The starting design is a 125-residue nanobody (VHH) modelled against a helical surface of a DUF892 family protein from Bradyrhizobium. All structures and effects on binding described here are computed, and are best read as plausible estimates rather than measurements.

Target sequence: MTELEELRYFEHQCLEMAKQSTLPDARRALQILARNYATAAEVLERRAQSANTALAQLFRCLRL

Starting binder sequence: EVQLVESGGGVVQPGGSLRLSCAASGFTFGVFLMSWVRQAPGKGPEWVSSISQGEDVILYADSVKGRFTISRDNSKNTLYLQMNSLRPEDTALYYCARDQIRAIFLGELGDSDHSSQGTLVTVSS

Structure prediction before any mutation:
């Protein structure tokens, strides 16, 4: 499992547990944690997309 | 590979203090919630405390609230636990782990992707 897949898994777990929680404080904490994992996953996605774009542009510059 | 290396344990008298450190490598430290877990002799593992990526969620087990303080330095890939007013029942092997959301809210400690030996804390009465 990649780090991105792990972060999305933990995001999903937090959201599902928040839906099941009957305790308002626990639900709020889980929602904040889900947002933290979603933000972390978005950072890794942007890094991966930027790397792929840089490789594609390098390939075009090298006329491969 | 994920590596977590704990340090700072030792032998202290009741009422004493210790500061534990956890040095992380092999993963992007700042994007994970981090936790401390302990295992006393002859007992199962027990969740102690957790701190979110941006430190906006900090949680403690009831048994340590007001005595322990978790912190992290994402620029140094390091997790900390300041332990004050130590008691004999705090005697355990302490180790850090990534995540542990299920332990926090469901009491279910899971295996983490890490190599960990832990650091021993002994509070002698």

Residues are numbered sequentially along each chain, without an antibody scheme. At one end of the site, binder Thr28 hydrogen-bonds to target Glu3, binder Arg98 forms a salt bridge with target Glu6, and binder Val31 and Phe32 rest on target Leu7. In the middle, binder Gln53 and Asp56 engage target Asn36, while binder Leu33, Asp99 and Ile101 meet target Tyr37. At the other end, binder Phe105 covers a hydrophobic patch around target Leu30. Every swap is in the binder, and each mutant is built from and compared with the current lead, initially the starting design.

The first mutant changes threonine 28 to tyrosine, phenylalanine 32 to glutamine and phenylalanine 105 to isoleucine. Thr28 hydrogen-bonds to target Glu3, Phe32 lies on target Glu3, Leu7 and Phe10, and Phe105 covers the hydrophobic patch. After these swaps, the binder is predicted to bind far more loosely, and it cannot be placed reliably. Disturbing both ends of the site may be responsible, but the individual effects cannot be separated.

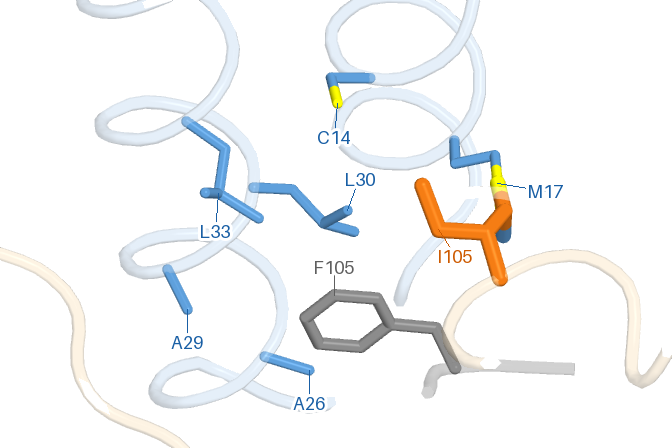
Phenylalanine 105 to isoleucine, with the old side chain gray, the new one orange, and target residues including Met17, Leu30 and Leu33 blue. Here and below, any dashes link polar atoms that lie close in one sampled model; the description keeps to bonds found in a majority of the models.

The next mutant changes only phenylalanine 105 to isoleucine, removing a ring that touches target Met17, Ala26, Ala29, Leu30 and Leu33. This sequence is predicted to bind the target more loosely. Ile105 reaches only target Leu30. Binder Ile101 gains target Phe10, but binder Leu33 and Leu106 lose target Leu33 and Met17, respectively. The likely cost is reduced coverage of the patch, with no neighbor filling in.

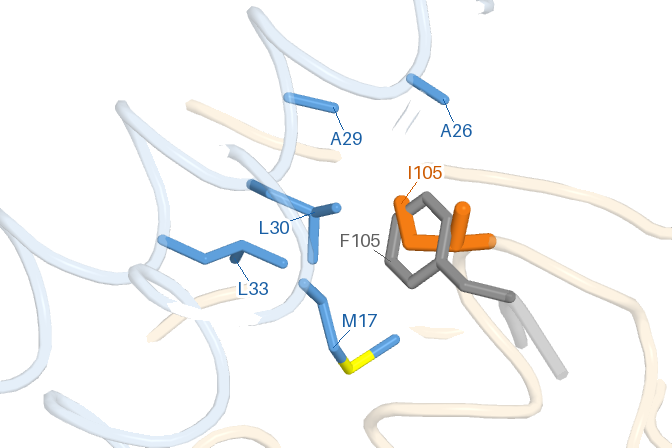
Phenylalanine 105 to isoleucine, beside target Met17, Ala26, Ala29, Leu30 and Leu33.

Another mutant combines threonine 28 to asparagine, valine 57 to isoleucine and arginine 98 to serine. Thr28 bonds to target Glu3, Val57 rests on target Ile32 and Leu33, and Arg98 pairs with target Glu6. Predicted affinity decreases sharply, and no dependable arrangement emerges. Removing the positive charge could contribute, since target Glu6 also lies near the negatively charged binder Asp113.

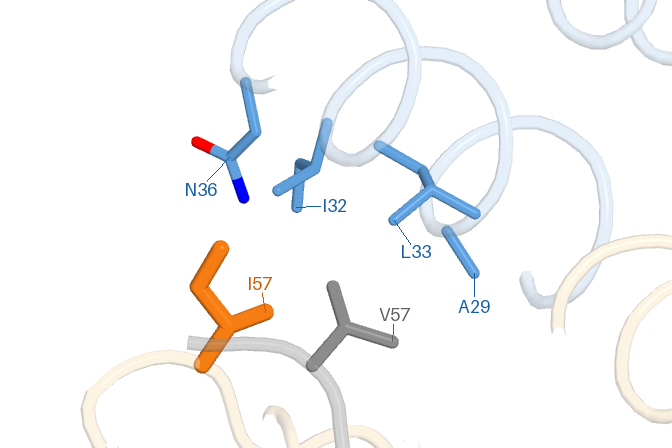
Valine 57 to isoleucine, beside target Ala29, Ile32, Leu33 and Asn36.

Swapping glutamine 53 to aspartate replaces a neutral side chain lying against target Asn36. In this variant, the modelled association is far weaker than in the current lead, with no well-defined position for the binder. A shorter, charged side chain may be costly to bury here without a positive partner.

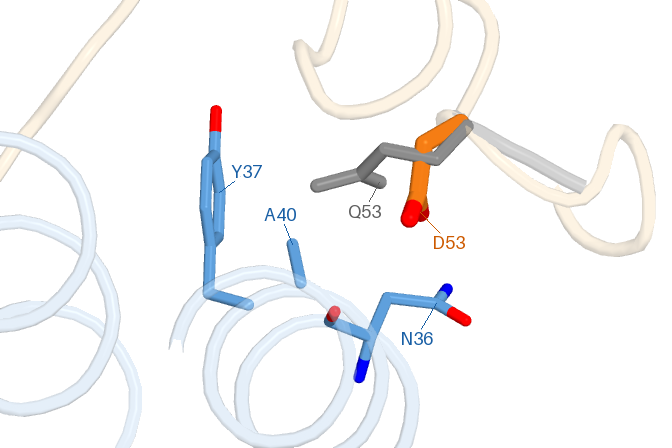
Glutamine 53 to aspartate, overlaid on the earlier design's pose, with target Asn36, Tyr37 and Ala40.

Serine 52 to asparagine alters a residue that only grazes target Leu33 and Asn36. Predicted affinity is severely compromised. The complex is too uncertain to yield contacts, although there may simply be too little room for the larger amide.

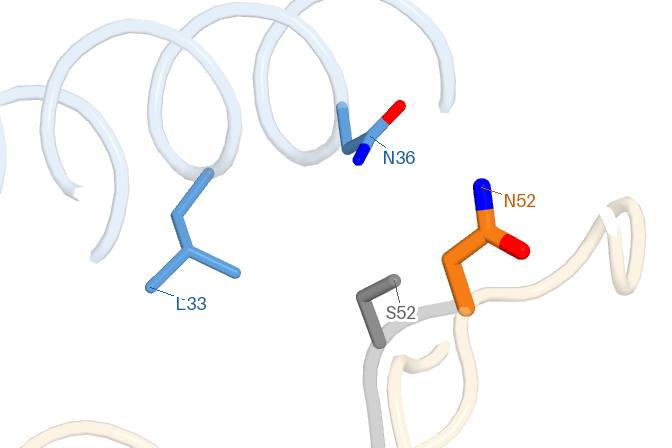
Serine 52 to asparagine, near target Leu33 and Asn36.

Valine 31 to leucine, aspartate 56 to glycine and arginine 102 to isoleucine come together. Val31 touches target Leu7 and Ala40, Asp56 hydrogen-bonds to target Asn36, and Arg102 skims target Gln13 and Met17. After these swaps, the binder is expected to bind far more loosely, and its placement is unresolved. Glycine cannot supply the side-chain hydrogen bond and may loosen the loop, though either other swap could also matter.

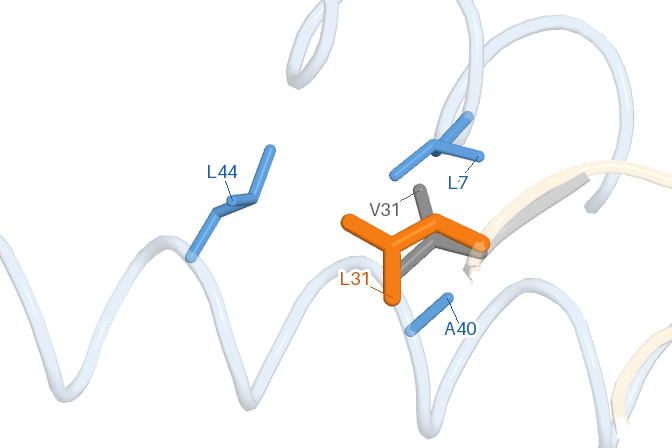
Valine 31 to leucine, beside target Leu7, Ala40 and Leu44.

Glutamine 100 to leucine changes a residue with no consistent target contact. The resulting sequence is predicted to bind far more loosely and has no trustworthy docked structure. The contacts do not explain this; an effect on loop shape is possible.

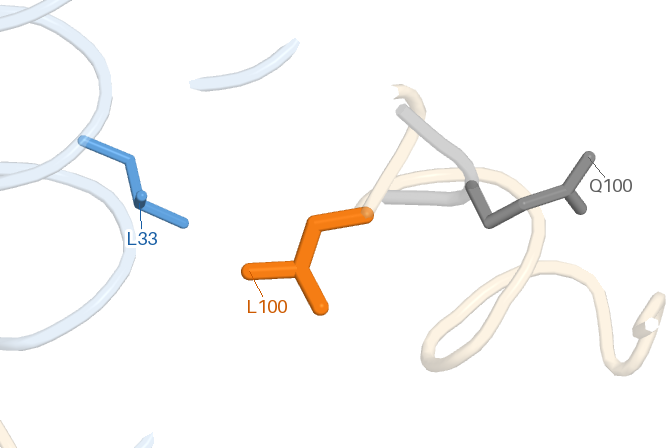
Glutamine 100 to leucine, with target Leu33.

The next mutant carries glutamine 100 to serine, isoleucine 101 to proline and leucine 106 to methionine. Gln100 has no regular partner, Ile101 touches target Cys14, Met17 and Tyr37, and Leu106 touches target Met17. Predicted affinity increases, and this mutant becomes the current lead. Ser100 and Pro101 both meet target Phe10, Pro101 retains target Cys14 and Tyr37, and Met106 retains target Met17. The backbone of binder Gly54 gains a hydrogen bond to target Asn36, while binder Asp99 loses its packing on target Phe10 and its hydrogen bond to target Tyr37. Proline restricts the backbone and may help seat the loop, but no swap can be credited alone.

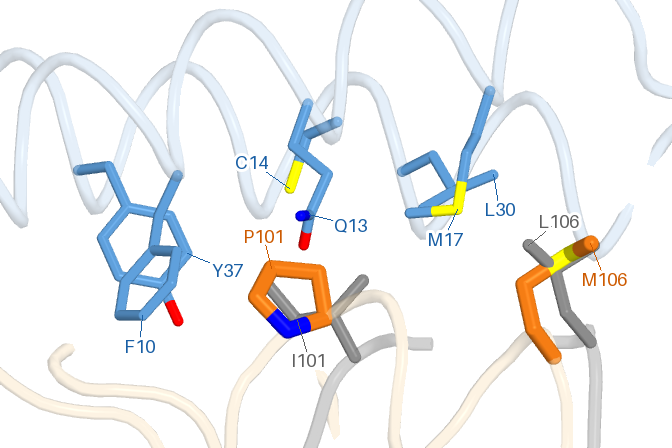
Isoleucine 101 to proline and leucine 106 to methionine, near target Phe10, Cys14, Met17 and Tyr37.

Leucine 33 to phenylalanine enlarges a binder residue that now only brushes target Leu33 and Tyr37. In this variant, the computed interaction is far weaker than in the current lead, and the binding geometry is uncertain. The rigid ring may crowd the center of the interface, as light contact need not mean spare room.

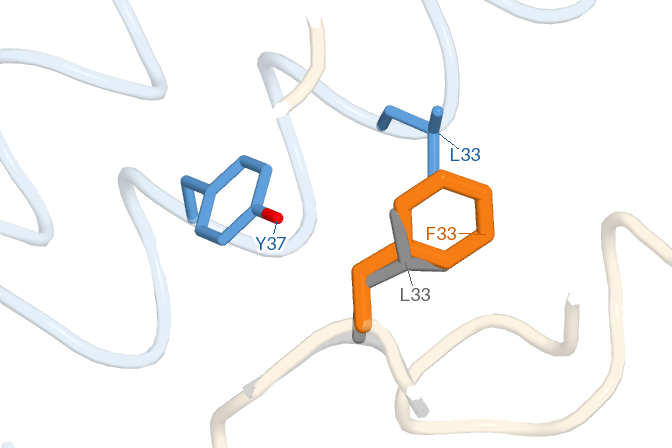
Binder leucine 33 to phenylalanine, beside target Leu33 and Tyr37.

Phenylalanine 27 to valine is paired with threonine 28 to serine. Phe27 makes marginal contact with target Glu3, which Thr28 holds through backbone and side-chain hydrogen bonds. Expected affinity is greatly reduced, with no reliable model of the complex. Serine keeps a hydroxyl, so lost loop support from the ring or the threonine methyl group is a plausible cause.

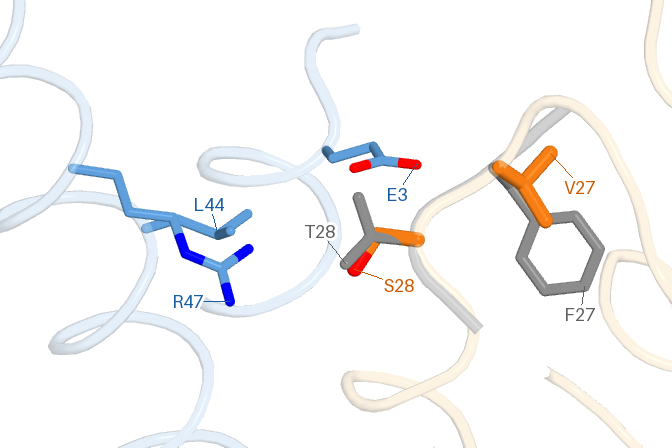
Phenylalanine 27 to valine and threonine 28 to serine, overlaid on the earlier design's pose, with target Glu3, Leu44 and Arg47.

Aspartate 99 to serine changes a residue now in only slight contact with target Tyr37. After this swap, the binder is predicted to bind more tightly, and the mutant becomes the current lead. Ser99 touches target Tyr37 just as lightly, so the contacts do not explain the gain. A small neutral residue may be easier to accommodate than a charge with no partner on the target.

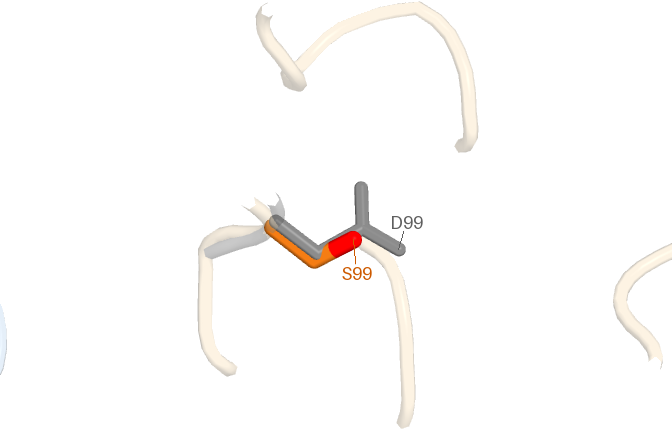
Aspartate 99 to serine, with no target residue close enough to be drawn.

Valine 31 to phenylalanine accompanies glycine 54 to serine. Val31 lies on target Leu7 and Ala40, and the Gly54 backbone bonds to target Asn36. This sequence is predicted to bind the target more tightly, and both swaps pass into the current lead. Phe31 keeps the valine's contacts and extends to target Val43 and Leu44. Ser54 adds a side-chain hydrogen bond to target Asn36, and binder Arg102 settles against target Gln13. Broader hydrophobic coverage and the added hydrogen bond could each contribute.

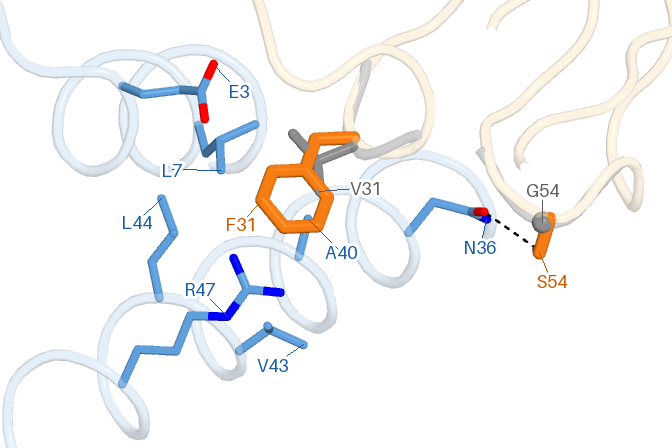
Valine 31 to phenylalanine and glycine 54 to serine, near target Leu7, Asn36, Ala40, Val43 and Leu44.

Another mutant joins valine 57 to leucine with phenylalanine 105 to tryptophan. Val57 now touches target Ala29 and Ile32, and Phe105 touches target Met17, Ala29, Leu30 and Leu33. Predicted affinity is roughly maintained, and the current lead stays. Trp105 covers the same residues, suggesting that the larger ring finds little extra surface. Leu57 keeps only target Ala29, while binder Asp56 and Arg102 lose packing against target Ile32 and Gln13, respectively.

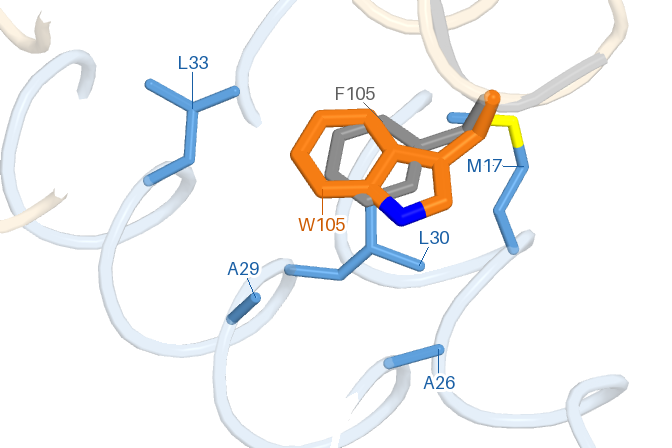
Phenylalanine 105 to tryptophan, beside target Met17, Ala29, Leu30 and Leu33.

Threonine 28 to arginine and glutamine 53 to valine replace a hydrogen-bond partner of target Glu3 and a packing partner of target Asn36. In this variant, the predicted association is far weaker than in the current lead. Yet Arg28 keeps the backbone bond, forms a salt bridge with target Glu3 and reaches target Leu44, and Val53 still meets target Asn36. Arg28 also approaches target Arg47, so repulsion may offset the new ion pair. Loss of the polar glutamine could equally be responsible.

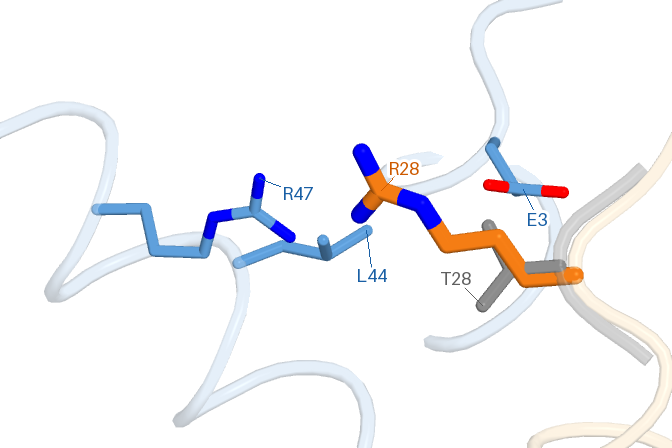
Threonine 28 to arginine, near target Glu3, Leu44 and Arg47.

Serine 54 to aspartate comes with aspartate 56 to glutamate. Both original residues hydrogen-bond to target Asn36, and Asp56 also leans on target Ile32. Computed affinity is essentially unaltered, and neither swap is kept. Asp54 loses the backbone bond but packs and hydrogen-bonds with target Asn36, whereas Glu56 only grazes target Ile32. A new backbone hydrogen bond between binder Leu33 and target Tyr37 may help balance the losses.

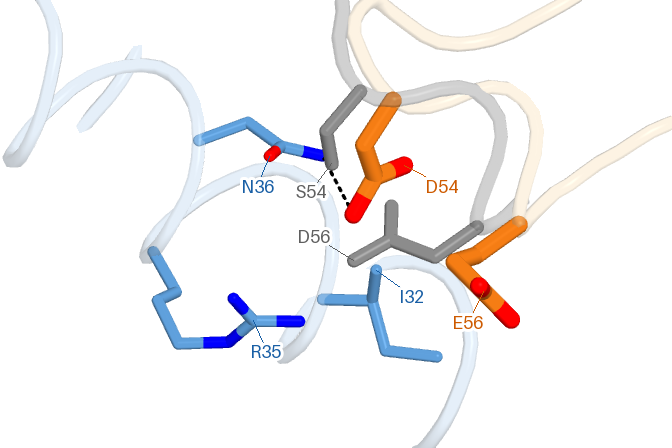
Serine 54 to aspartate and aspartate 56 to glutamate, beside target Ile32, Arg35 and Asn36.

Phenylalanine 31 to methionine replaces the ring spanning target Leu7, Ala40, Val43 and Leu44. After this swap, the binder is expected to bind about as before, so the current lead keeps Phe31. Met31 touches the same residues, suggesting that hydrophobic reach matters more here than aromaticity.

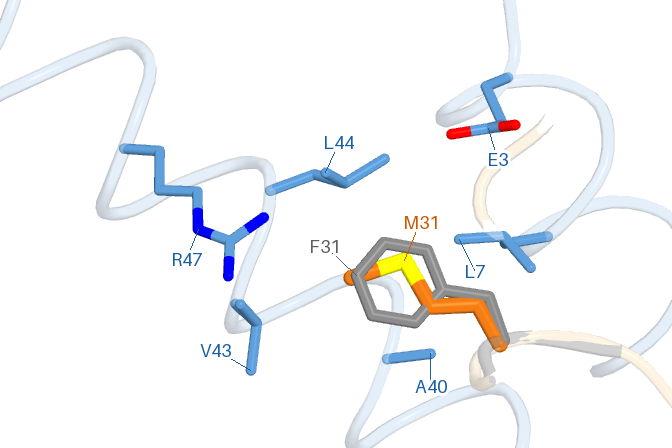
Phenylalanine 31 to methionine, beside target Leu7, Ala40, Val43 and Leu44.

Phenylalanine 31 to leucine and phenylalanine 105 to isoleucine remove the rings over the patches around target Ala40 and Leu30. This sequence is predicted to bind more loosely. Leu31 preserves its predecessor's contacts, but Ile105 keeps only target Met17 and Leu30. Binder Asp56, Val57 and Met106 also lose packing on target Ile32, Ala29 and Met17, respectively. Ile105 is the likelier cause, since it was unfavorable alone in the starting design.

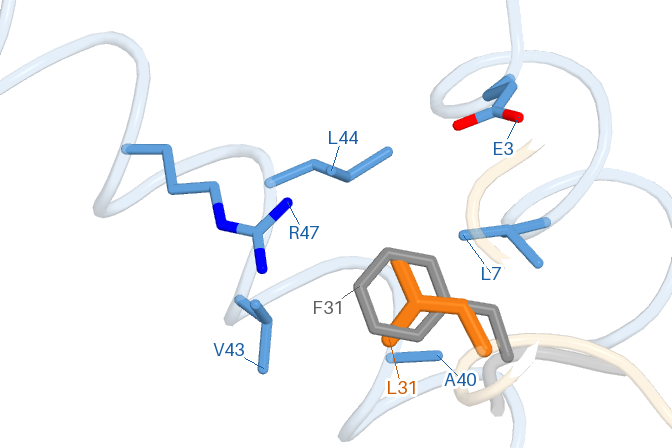
Phenylalanine 31 to leucine, beside target Leu7, Ala40, Val43 and Leu44.

Serine 54 to asparagine is combined with proline 101 to isoleucine. Ser54 bonds to target Asn36, and Pro101 now touches target Phe10, Gln13, Cys14 and Tyr37. Modelled affinity is approximately maintained, leaving the current lead in place. Asn54 keeps a side-chain bond to target Asn36, and Ile101 meets target Cys14 and Met17. Binder Ser99 takes over target Phe10 from binder Ser100 and bonds to target Tyr37, while binder Arg102 loses its backbone bond to target Gln13. The loop appears able to redistribute its contacts without proline.

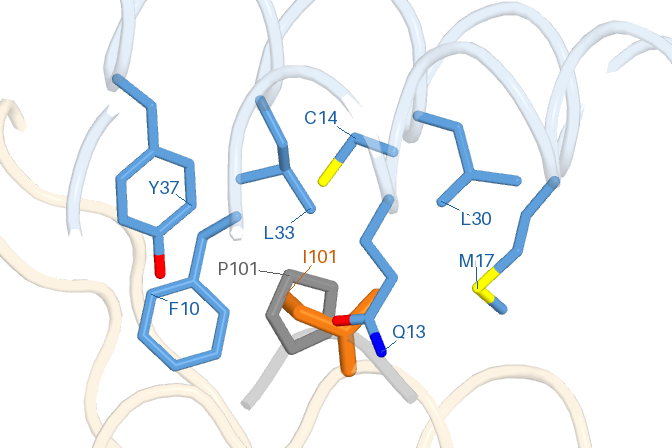
Proline 101 to isoleucine, near target Phe10, Gln13, Cys14, Met17 and Tyr37.

Phenylalanine 105 to threonine puts a small polar residue in place of the ring on target Met17, Ala29, Leu30 and Leu33. In this variant, the predicted interaction is about as strong as in the current lead, which is retained. Thr105 keeps target Met17 and Leu30, and binder Ile104 gains contact with target Leu30, while binder Pro101 and Arg102 lose target Tyr37 and Gln13, respectively. Help from Ile104 may explain why threonine is tolerated where isoleucine is not, although the contacts do not settle this.

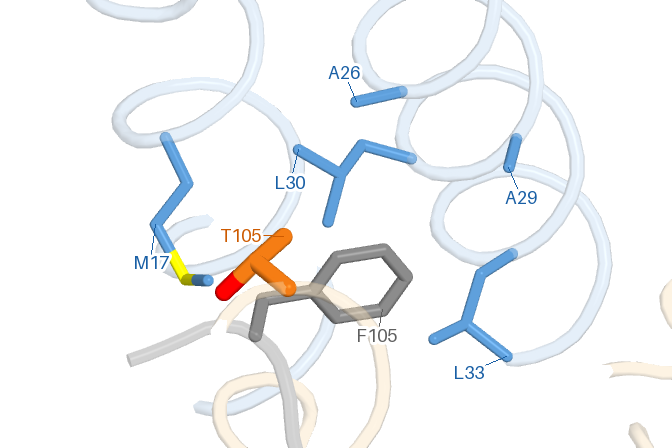
Phenylalanine 105 to threonine, beside target Met17, Ala29, Leu30 and Leu33.

The best design overall carries valine 31 to phenylalanine, glycine 54 to serine, aspartate 99 to serine, glutamine 100 to serine, isoleucine 101 to proline and leucine 106 to methionine. It is predicted to bind far better than the starting design, and its interface is modelled with confidence.

Final binder sequence: EVQLVESGGGVVQPGGSLRLSCAASGFTFGFFLMSWVRQAPGKGPEWVSSISQSEDVILYADSVKGRFTISRDNSKNTLYLQMNSLRPEDTALYYCARSSPRAIFMGELGDSDHSSQGTLVTVSS

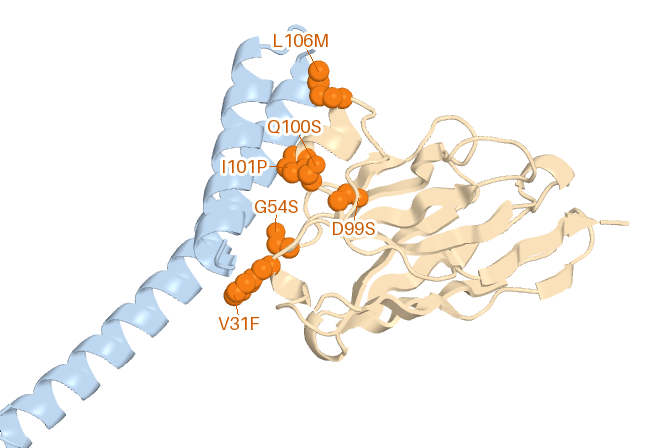
The whole final complex, with the target pale blue, the binder pale orange and side chains that differ from the start as orange spheres.

For this target, the predictions favor hydrophobic cover at both ends of the site, with polar contacts to target Asn36 between them. Binder position 31 suits phenylalanine or methionine, reaching target Leu7, Ala40, Val43 and Leu44, alongside binder Phe32 on target Phe10. Binder position 105 suits phenylalanine or tryptophan over target Met17 and Leu30, although threonine shows that a ring is not essential. Around target Asn36, the favored binder keeps Gln53 and has a hydrogen-bonding side chain at position 54. Near target Phe10 and Cys14, it has small neutral serines at positions 99 and 100, followed by proline or isoleucine. It also retains binder Thr28 and Arg98 against target Glu3 and Glu6, although neither was changed in isolation.

The predictions disfavor isoleucine at binder position 105, aspartate at 53 or 99, leucine at 100, and enlargement to phenylalanine at 33 or asparagine at 52. Several of these positions make little direct contact with the target, so a sparse set of contacts should not be taken as freedom to change a residue.